Designing a minibinder for SlyA

The starting design is an 88-residue helical minibinder that rests mainly its fourth helix against the transcriptional regulator SlyA from Brevibacillus.

Target sequence: MTKQIVSEDSIGFMLGQTYRKIVYLLSSRLKDFDITTEQFSLLYQLDKQDGINQKELAHRTSKDQPSTTRILDALYKKGLIHKKTSENDRRAFLLFLTDAGKEMVKQTLPIEQQTIQEALQNISDADLAFMKQLLQQMSENAQKQIES

Starting binder: SRPAADRELARRIERMRELLDELEALLAAGGSRDEARRPARAFRALVTSDGAKRAVSESGDEKARQQFWLLRIAFGKAVRENGINVRQ

Modelled complex:
Amino acid sequence: MTKQIVSEDSIGFMLGQTYRKIVYLLSSRLKDFDITTEQFSLLYQLDKQDGINQKELAHRTSKDQPSTTRILDALYKKGLIHKKTSENDRRAFLLFLTDAGKEMVKQTLPIEQQTIQEALQNISDADLAFMKQLLQQMSENAQKQIES
Amino acid sequence: SRPAADRELARRIERMRELLDELEALLAAGGSRDEARRPARAFRALVTSDGAKRAVSESGDEKARQQFWLLRIAFGKAVRENGINVRQ
Repeated sequence: MTKQIVSEDSIGFMLGQTYRKIVYLLSSRLKDFDITTEQFSLLYQLDKQDGINQKELAHRTSKDQPSTTRILDALYKKGLIHKKTSENDRRAFLLFLTDAGKEMVKQTLPIEQQTIQEALQNISDADLAFMKQLLQQMSENAQKQIES
Repeated sequence: SRPAADRELARRIERMRELLDELEALLAAGGSRDEARRPARAFRALVTSDGAKRAVSESGDEKARQQFWLLRIAFGKAVRENGINVRQ
């Protein structure tokens, strides 16, 4: 049996290209709201659960802390988030959406959902579930190597 | 300064409201995407300028900063729902 060798560059290139195309499409649609896809991601996570610190938010978005800090600073200057000093850690801020931040998610989340639905066109529910399982396994495999 | 940035931000918010009102009035009257493009592009130019960025970032008025972005969100909704091209 001949094993088809797929270089990590080929698999990584395919994953990266698919992601970049989806992000490009979403980014173009978010331009009407003048936020980036990175800003959207942080706002969405805070819409799901606010009152979390920056470390937790960075983890949920798979971003390093300096990048998370930069994006949060931009969101704060836009008036889309606000911060409260944590009683348990004087150097940590708990992060919350403002009313404008909540309205931003309300208007932009359907755009993200539509973009994803278009990317999933002609993919059955069964194939989507299987694809999610494979992506989760790949993510776990990579995480184990990061932690080793 | 904070007072100068506050005054500049207030002036920009007033102009943003005027342009958004104009855009919405055109759309309510059955105006085409082409007719709506002028006030929409004026709005976008107003809010993306370096002067707007400085006024928002330097203002100490958090409520004004939120209002600025609430108006930008309303604008984004209007242009997207009506297929108005503001990037040309």

Along that helix, Trp69, Leu70 and Ile73 pack against a patch that includes the target's Phe33, Ala100 and Met104, while Arg72 forms a salt bridge with the target's Asp34. All structures and outcomes here are computed rather than measured, and each change in binding reflects how a structure prediction model scores that mutant's interface. Each mutant is built on and compared with the reference, the best design so far, and its swaps are kept only if it becomes the new reference.

1. What happens with glutamate in place of Trp69 and aspartate in place of Arg87? Trp69 packs against the target's Asp34, Lys78 and Met104 and hydrogen-bonds to the Lys78 backbone, while Arg87 rests on the target's Lys31. The mutant is predicted to bind far worse, with no reliable placement on the target. Trading a large ring for a negative charge beside Asp34 may be costly, though the swaps are not separated.

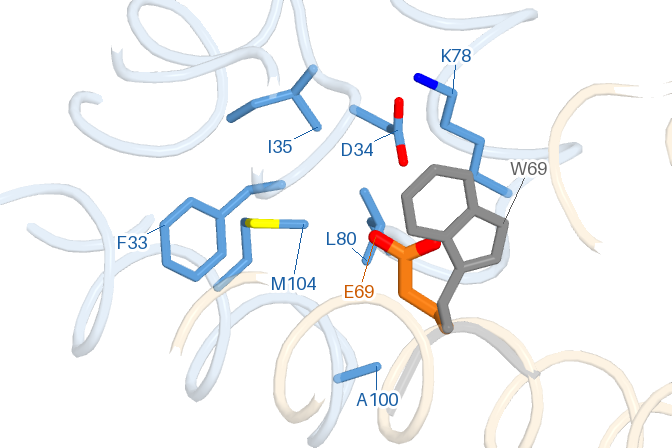
Glutamate in place of Trp69, overlaid on the earlier pose near the target's Asp34, Lys78 and Met104, with the old side chain gray, the new one orange and target residues blue. The close-ups each come from a single predicted structure, whose polar contacts are dashed; only those that persist from model to model count as bonds in the text.

2. How about isoleucine in place of Val56 and glutamate in place of Leu70? Val56 grazes the target's Lys77, and Leu70 lies against its Ala100 and Glu103. The predicted effect is strongly negative, and the binder's position becomes uncertain. Repulsion between the new glutamate and Glu103 is one plausible cause.

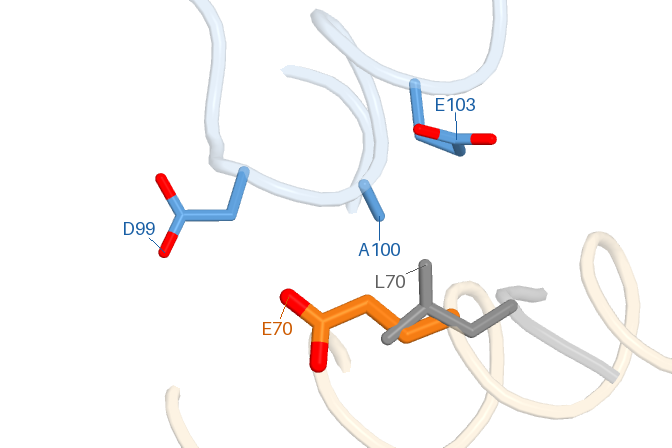
Glutamate in place of Leu70, by the target's Asp99, Ala100 and Glu103.

3. What does glutamine do in place of both Glu62 and Arg72? Glu62 only brushes the target's Tyr76, while Arg72 pairs with its Asp34. The pair is predicted to weaken binding greatly, leaving no dependable pose. Neutral glutamine cannot form the salt bridge, which makes position 72 the likelier cause.

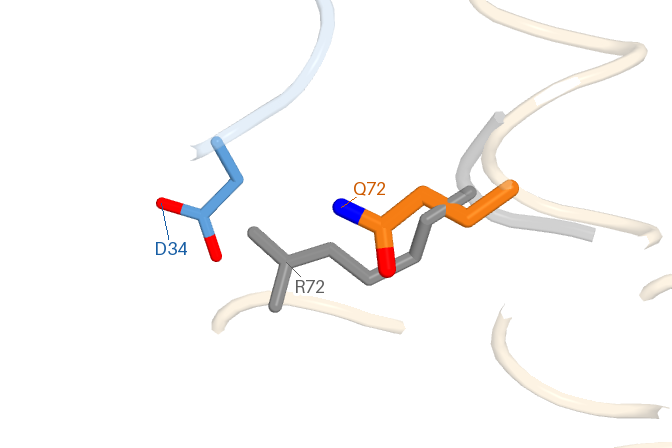
Glutamine in place of Arg72, by the target's Asp34.

4. What follows from phenylalanine in place of Leu70 and histidine in place of Arg87? The old residues touch the target's Ala100 and Glu103, and its Lys31, respectively. This mutant is predicted to bind better and becomes the reference. Phe70 also reaches the target's Asp99, and His87 adds a hydrogen bond to its Asp32. Elsewhere, the binder's Arg65 gains hydrogen bonds to the target's backbone at Tyr76 and Lys77. Broader packing or less positive charge beside Lys31 could account for the gain.

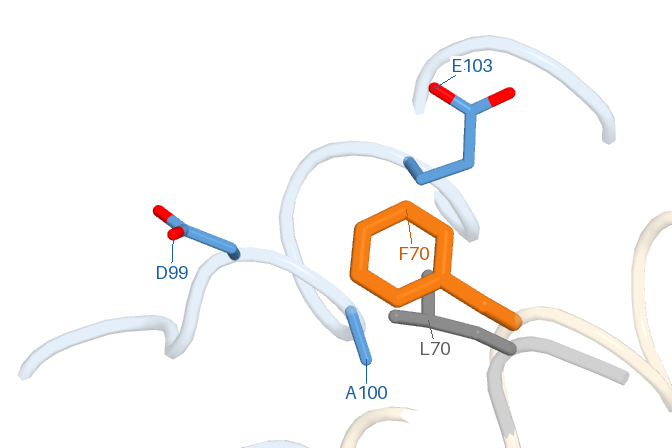
Phenylalanine in place of Leu70, by the target's Asp99, Ala100 and Glu103.

5. What about leucine in place of Phe70 with tyrosine in place of Gly76? Phe70 covers the target's Asp99, Ala100 and Glu103, and Gly76 lies just within reach of its Asp32 and Phe33. By the score, the mutant is far inferior. Leu70 gives up Asp99, and the new tyrosine presses on Asp32 and Phe33. A bulky ring may crowd the helix where glycine allows a close approach.

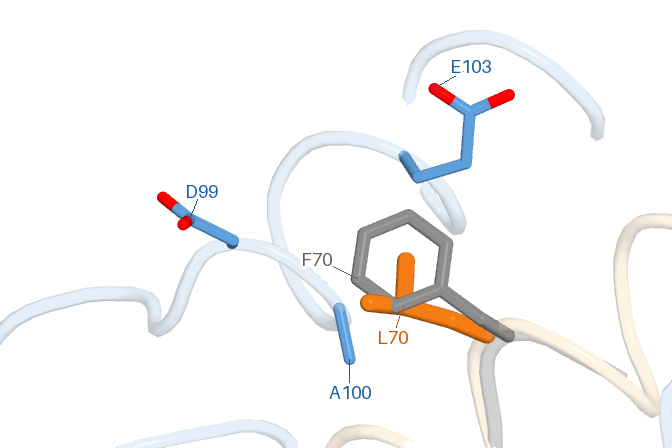
Leucine in place of Phe70, by the target's Asp99, Ala100 and Glu103.

6. And leucine in place of Phe70 alone, at the same target patch of Asp99, Ala100 and Glu103? Predicted binding is about unchanged, so the reference keeps Phe70. Leucine loses the Asp99 contact but retains the others, suggesting that either hydrophobic side chain serves. This points to the tyrosine for the loss in mutant 5, and to His87 for the gain in mutant 4.

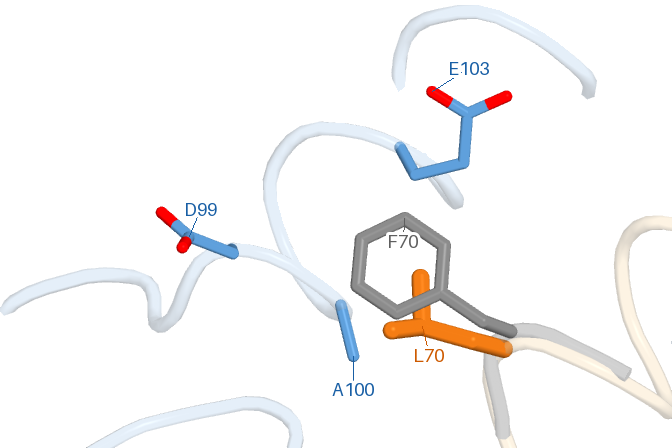
Leucine in place of Phe70, beside the target's Asp99, Ala100 and Glu103.

7. How does tyrosine fare in place of the binder's Lys77, which skims the target's Phe33 and Gln107? The swap is predicted to diminish binding sharply. Tyrosine touches those residues just as lightly, while the binder's Arg65 and Gln66 lose hydrogen bonds to the target's backbone. The local contacts do not explain so large a drop.

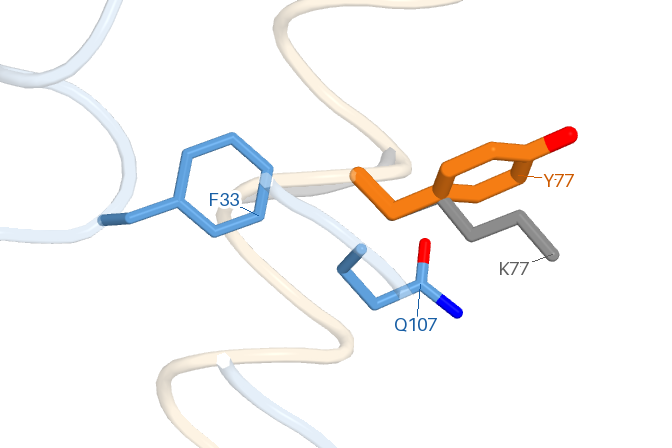
Tyrosine in place of the binder's Lys77, by the target's Phe33 and Gln107.

8. What comes of tryptophan in place of Val56 and histidine in place of Arg72? Val56 now packs on the target's Lys78, and Arg72 bridges to its Asp34. The model predicts far worse binding and cannot settle on a pose. Histidine is shorter and mostly uncharged, so it probably forfeits the salt bridge, although the bulky tryptophan could also interfere.

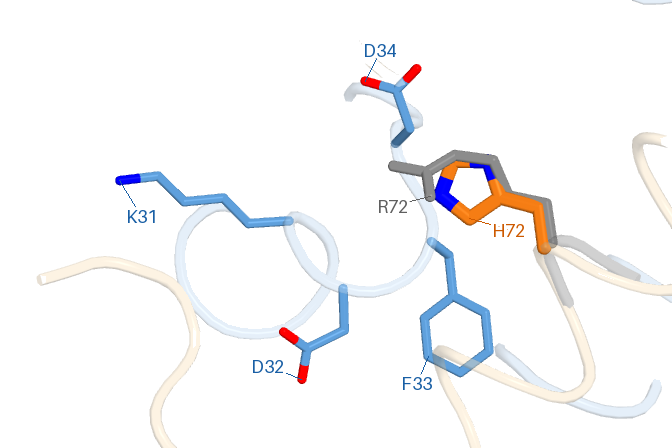
Histidine in place of Arg72, by the target's Asp32, Phe33 and Asp34.

9. What does phenylalanine do in place of Arg80? This arginine packs on the target's Ile111, hydrogen-bonds to its Gln114 and sits near its Arg29. The swap is predicted to boost binding, and the reference adopts it. Phe80 packs against both Arg29 and Ile111. Replacing charge repulsion with nonpolar contact apparently outweighs the lost hydrogen bond.

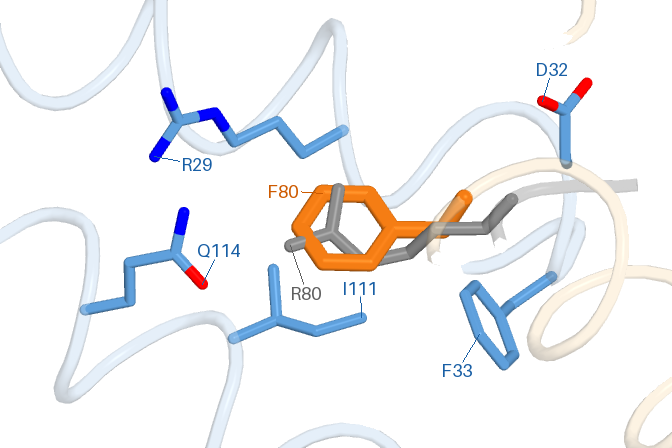
Phenylalanine in place of Arg80, by the target's Arg29, Ile111 and Gln114.

10. What about glycine in place of Val79, which leans on the target's Asp32? The predicted effect is heavily negative. Glycine hardly reaches Asp32, and the binder's His87 loses its hydrogen bond there. The swap removes packing and may also loosen the helix, since glycine is so flexible.

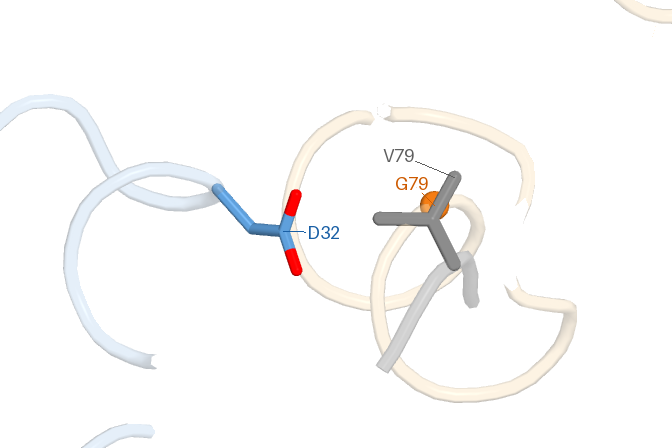
Glycine in place of Val79, by the target's Asp32.

11. How does leucine fare in place of the binder's Lys77, at the fringe of the target's Phe33 and Gln107? It is predicted to bind much worse, with no trustworthy pose. Tyrosine also removed the positive charge, so that charge may matter, though lysine's faint contacts do not show why.

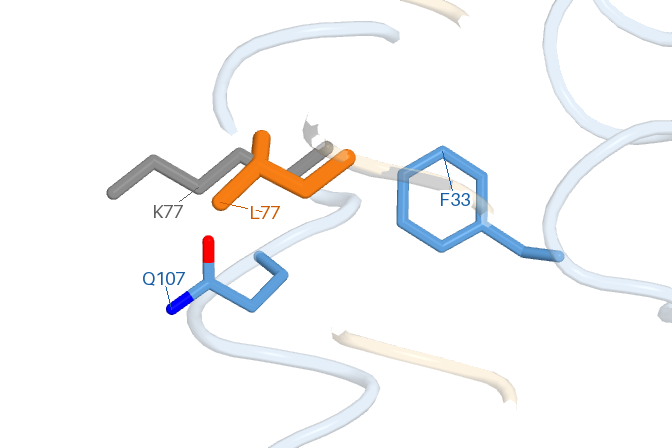
Leucine in place of the binder's Lys77, by the target's Phe33 and Gln107.

12. What happens with glutamate in place of Arg65, which hydrogen-bonds to the backbone of the target's Lys77? The swap is predicted to weaken binding. Glu65 only skirts the target's Lys77, Lys78 and Gly79. Despite the nearby lysines, this site seems to favor a long hydrogen-bond donor over a negative charge.

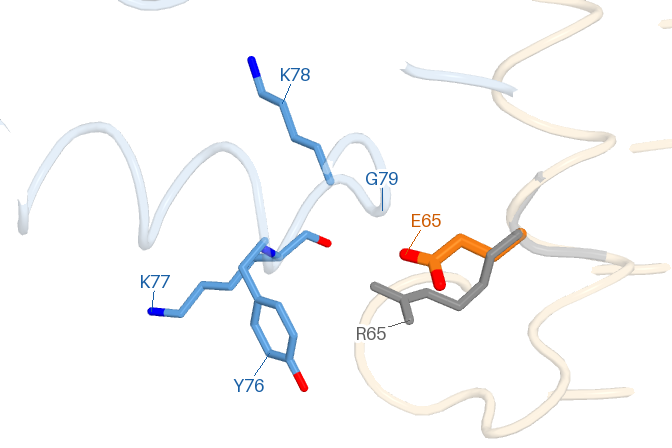
Glutamate in place of Arg65, by the target's Lys77, Lys78 and Gly79.

13. What of serine in place of Arg65 and glutamate in place of the binder's Lys77? The arginine bonds to the target's backbone, and the lysine brushes its Phe33 and Gln107. The mutant is far inferior by the score and has no credible placement. Serine is probably too short for the backbone bond, and position 77 again loses its positive charge, so either swap could contribute.

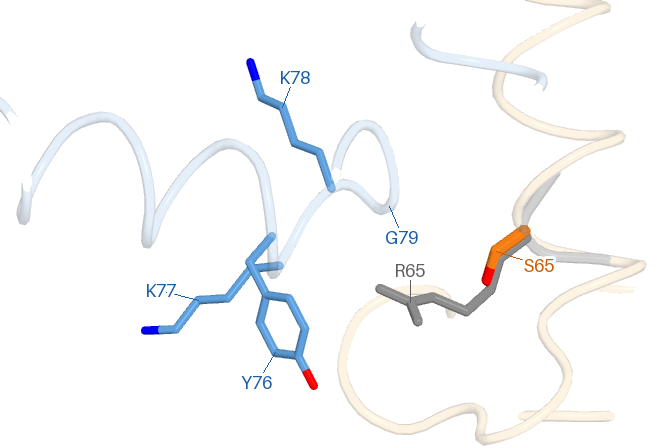
Serine in place of Arg65, overlaid on the earlier pose near the target's Lys77, Lys78 and Gly79.

14. What follows from lysine in place of Arg72 and tryptophan in place of Gly76? Arg72 pairs with the target's Asp34, and Gly76 sits lightly by its Asp32 and Phe33. Together they are predicted to diminish binding severely, and the pose is unresolved. Lysine keeps the charge, so crowding by tryptophan is a reasonable suspect, though Asp34 may also need arginine's particular shape.

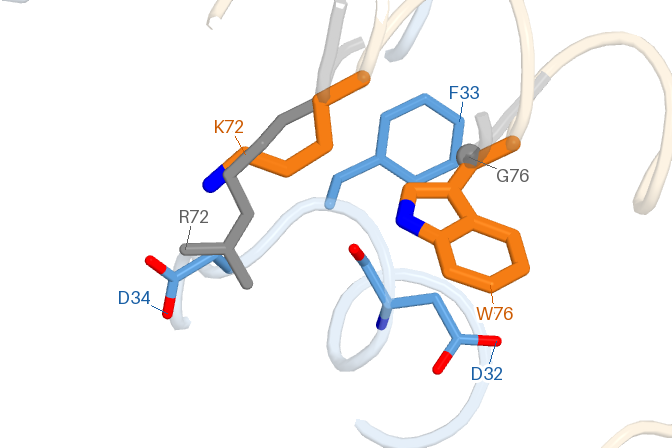
Lysine in place of Arg72 and tryptophan in place of Gly76, by the target's Asp32, Phe33 and Asp34.

15. How about glutamate in place of Ser57 and tyrosine in place of Trp69? Ser57 grazes the target's Lys77, while Trp69 packs on its Asp34, Lys78, Leu80 and Met104 and bonds to the Lys78 backbone. The mutant is superior by the score and takes over as the reference. Glu57 packs against the target's Lys77, whose charge it complements. Tyr69 gives up Met104 and the backbone bond, but keeps the other packing and hydrogen-bonds to Asp34. Either swap could supply the gain.

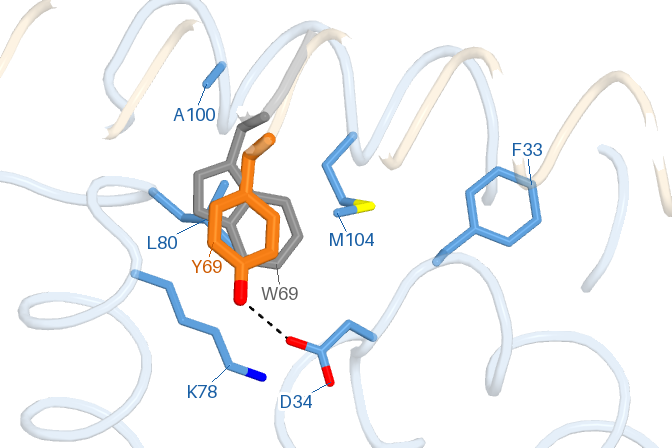
Tyrosine in place of Trp69, by the target's Asp34, Lys78, Leu80 and Met104.

16. What comes of leucine in place of Arg33 and aspartate in place of His87? Arg33 has no lasting target contact, while His87 touches the target's Lys31 and hydrogen-bonds to its Asp32. The pair is predicted to strengthen binding, and both swaps enter the reference. Leu33 also makes no steady contact, but Asp87 forms a salt bridge with Lys31, and the binder's Arg44 gains one with Asp32. These charge pairs are the likeliest explanation, which suggests that the glutamate was the problem in mutant 1.

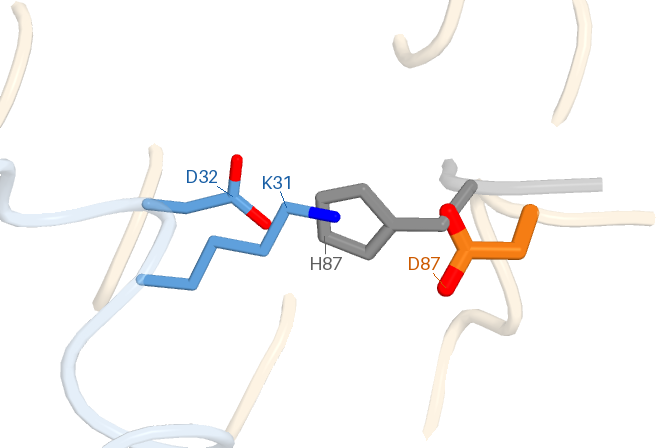
Aspartate in place of His87, by the target's Lys31 and Asp32.

17. What happens with methionine in place of Arg44 and valine in place of Arg65? Arg44 pairs with the target's Asp32 near its Lys31, while Arg65 bonds to the target's Lys77 backbone and packs on its Lys78 and Gly79. The predicted effect is negative. Both new side chains make only glancing contact, probably because neither can replace arginine's polar bonds.

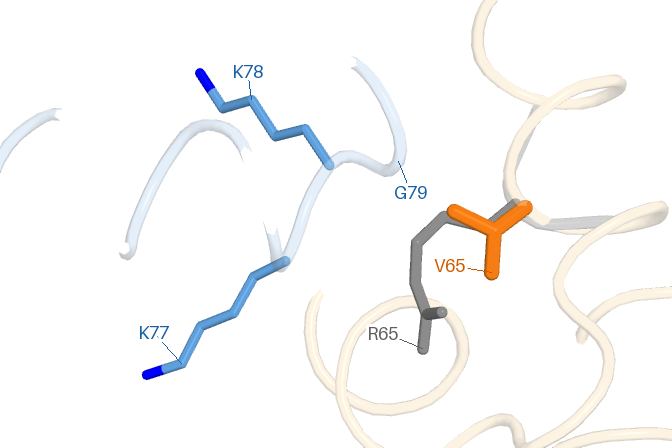
Valine in place of Arg65, by the target's Lys77, Lys78 and Gly79.

18. What does alanine do in place of both Phe70 and Arg72? Phe70 lies across the target's Asp99, Ala100 and Glu103, and Arg72 bridges to its Asp34. This mutant is predicted to bind far worse, with no convincing pose. Small methyl groups presumably sacrifice both the packing and the salt bridge.

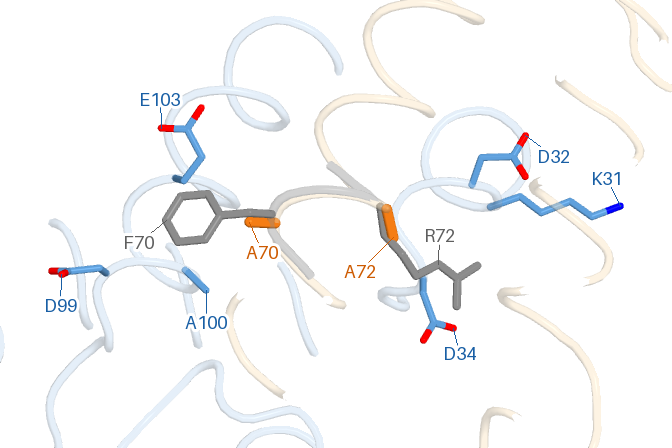
Alanine in place of Phe70 and Arg72, overlaid on the earlier pose near the target's Asp34, Asp99, Ala100 and Glu103.

The best design overall is mutant 16, which carries Leu33, Glu57, Tyr69, Phe70, Phe80 and Asp87. It is predicted to bind far better than the start, with a confidently modelled interface.

Final binder: SRPAADRELARRIERMRELLDELEALLAAGGSLDEARRPARAFRALVTSDGAKRAVEESGDEKARQQFYFLRIAFGKAVFENGINVDQ

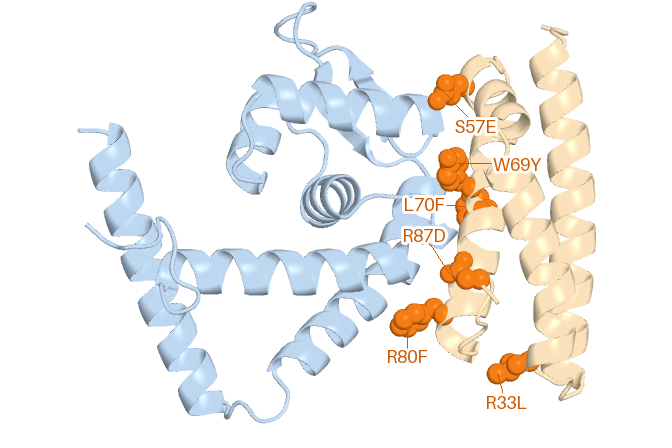
The final complex, with the target pale blue, the binder pale orange and side chains that differ from the start as orange spheres.

Against SlyA, the predictions favor a helix with an aromatic ring at binder position 69 beside the target's Asp34, Lys78 and Leu80, leucine or phenylalanine at 70 over Ala100, and phenylalanine at 80 against Arg29 and Ile111. Ile73, never varied, covers the target's Phe33 and Met104. Around this core they favor arginine at 65 for the target's backbone, arginines at 44 and 72 for its Asp32 and Asp34, aspartate at 87 for its Lys31, and lysine kept at binder position 77. The evidence for 44, 72 and 87 comes from paired swaps. The predictions argue against glycine at 79, bulky rings at 76, glutamate at 65 and probably at 69 or 70, and positive charge facing the target's Arg29 or Lys31.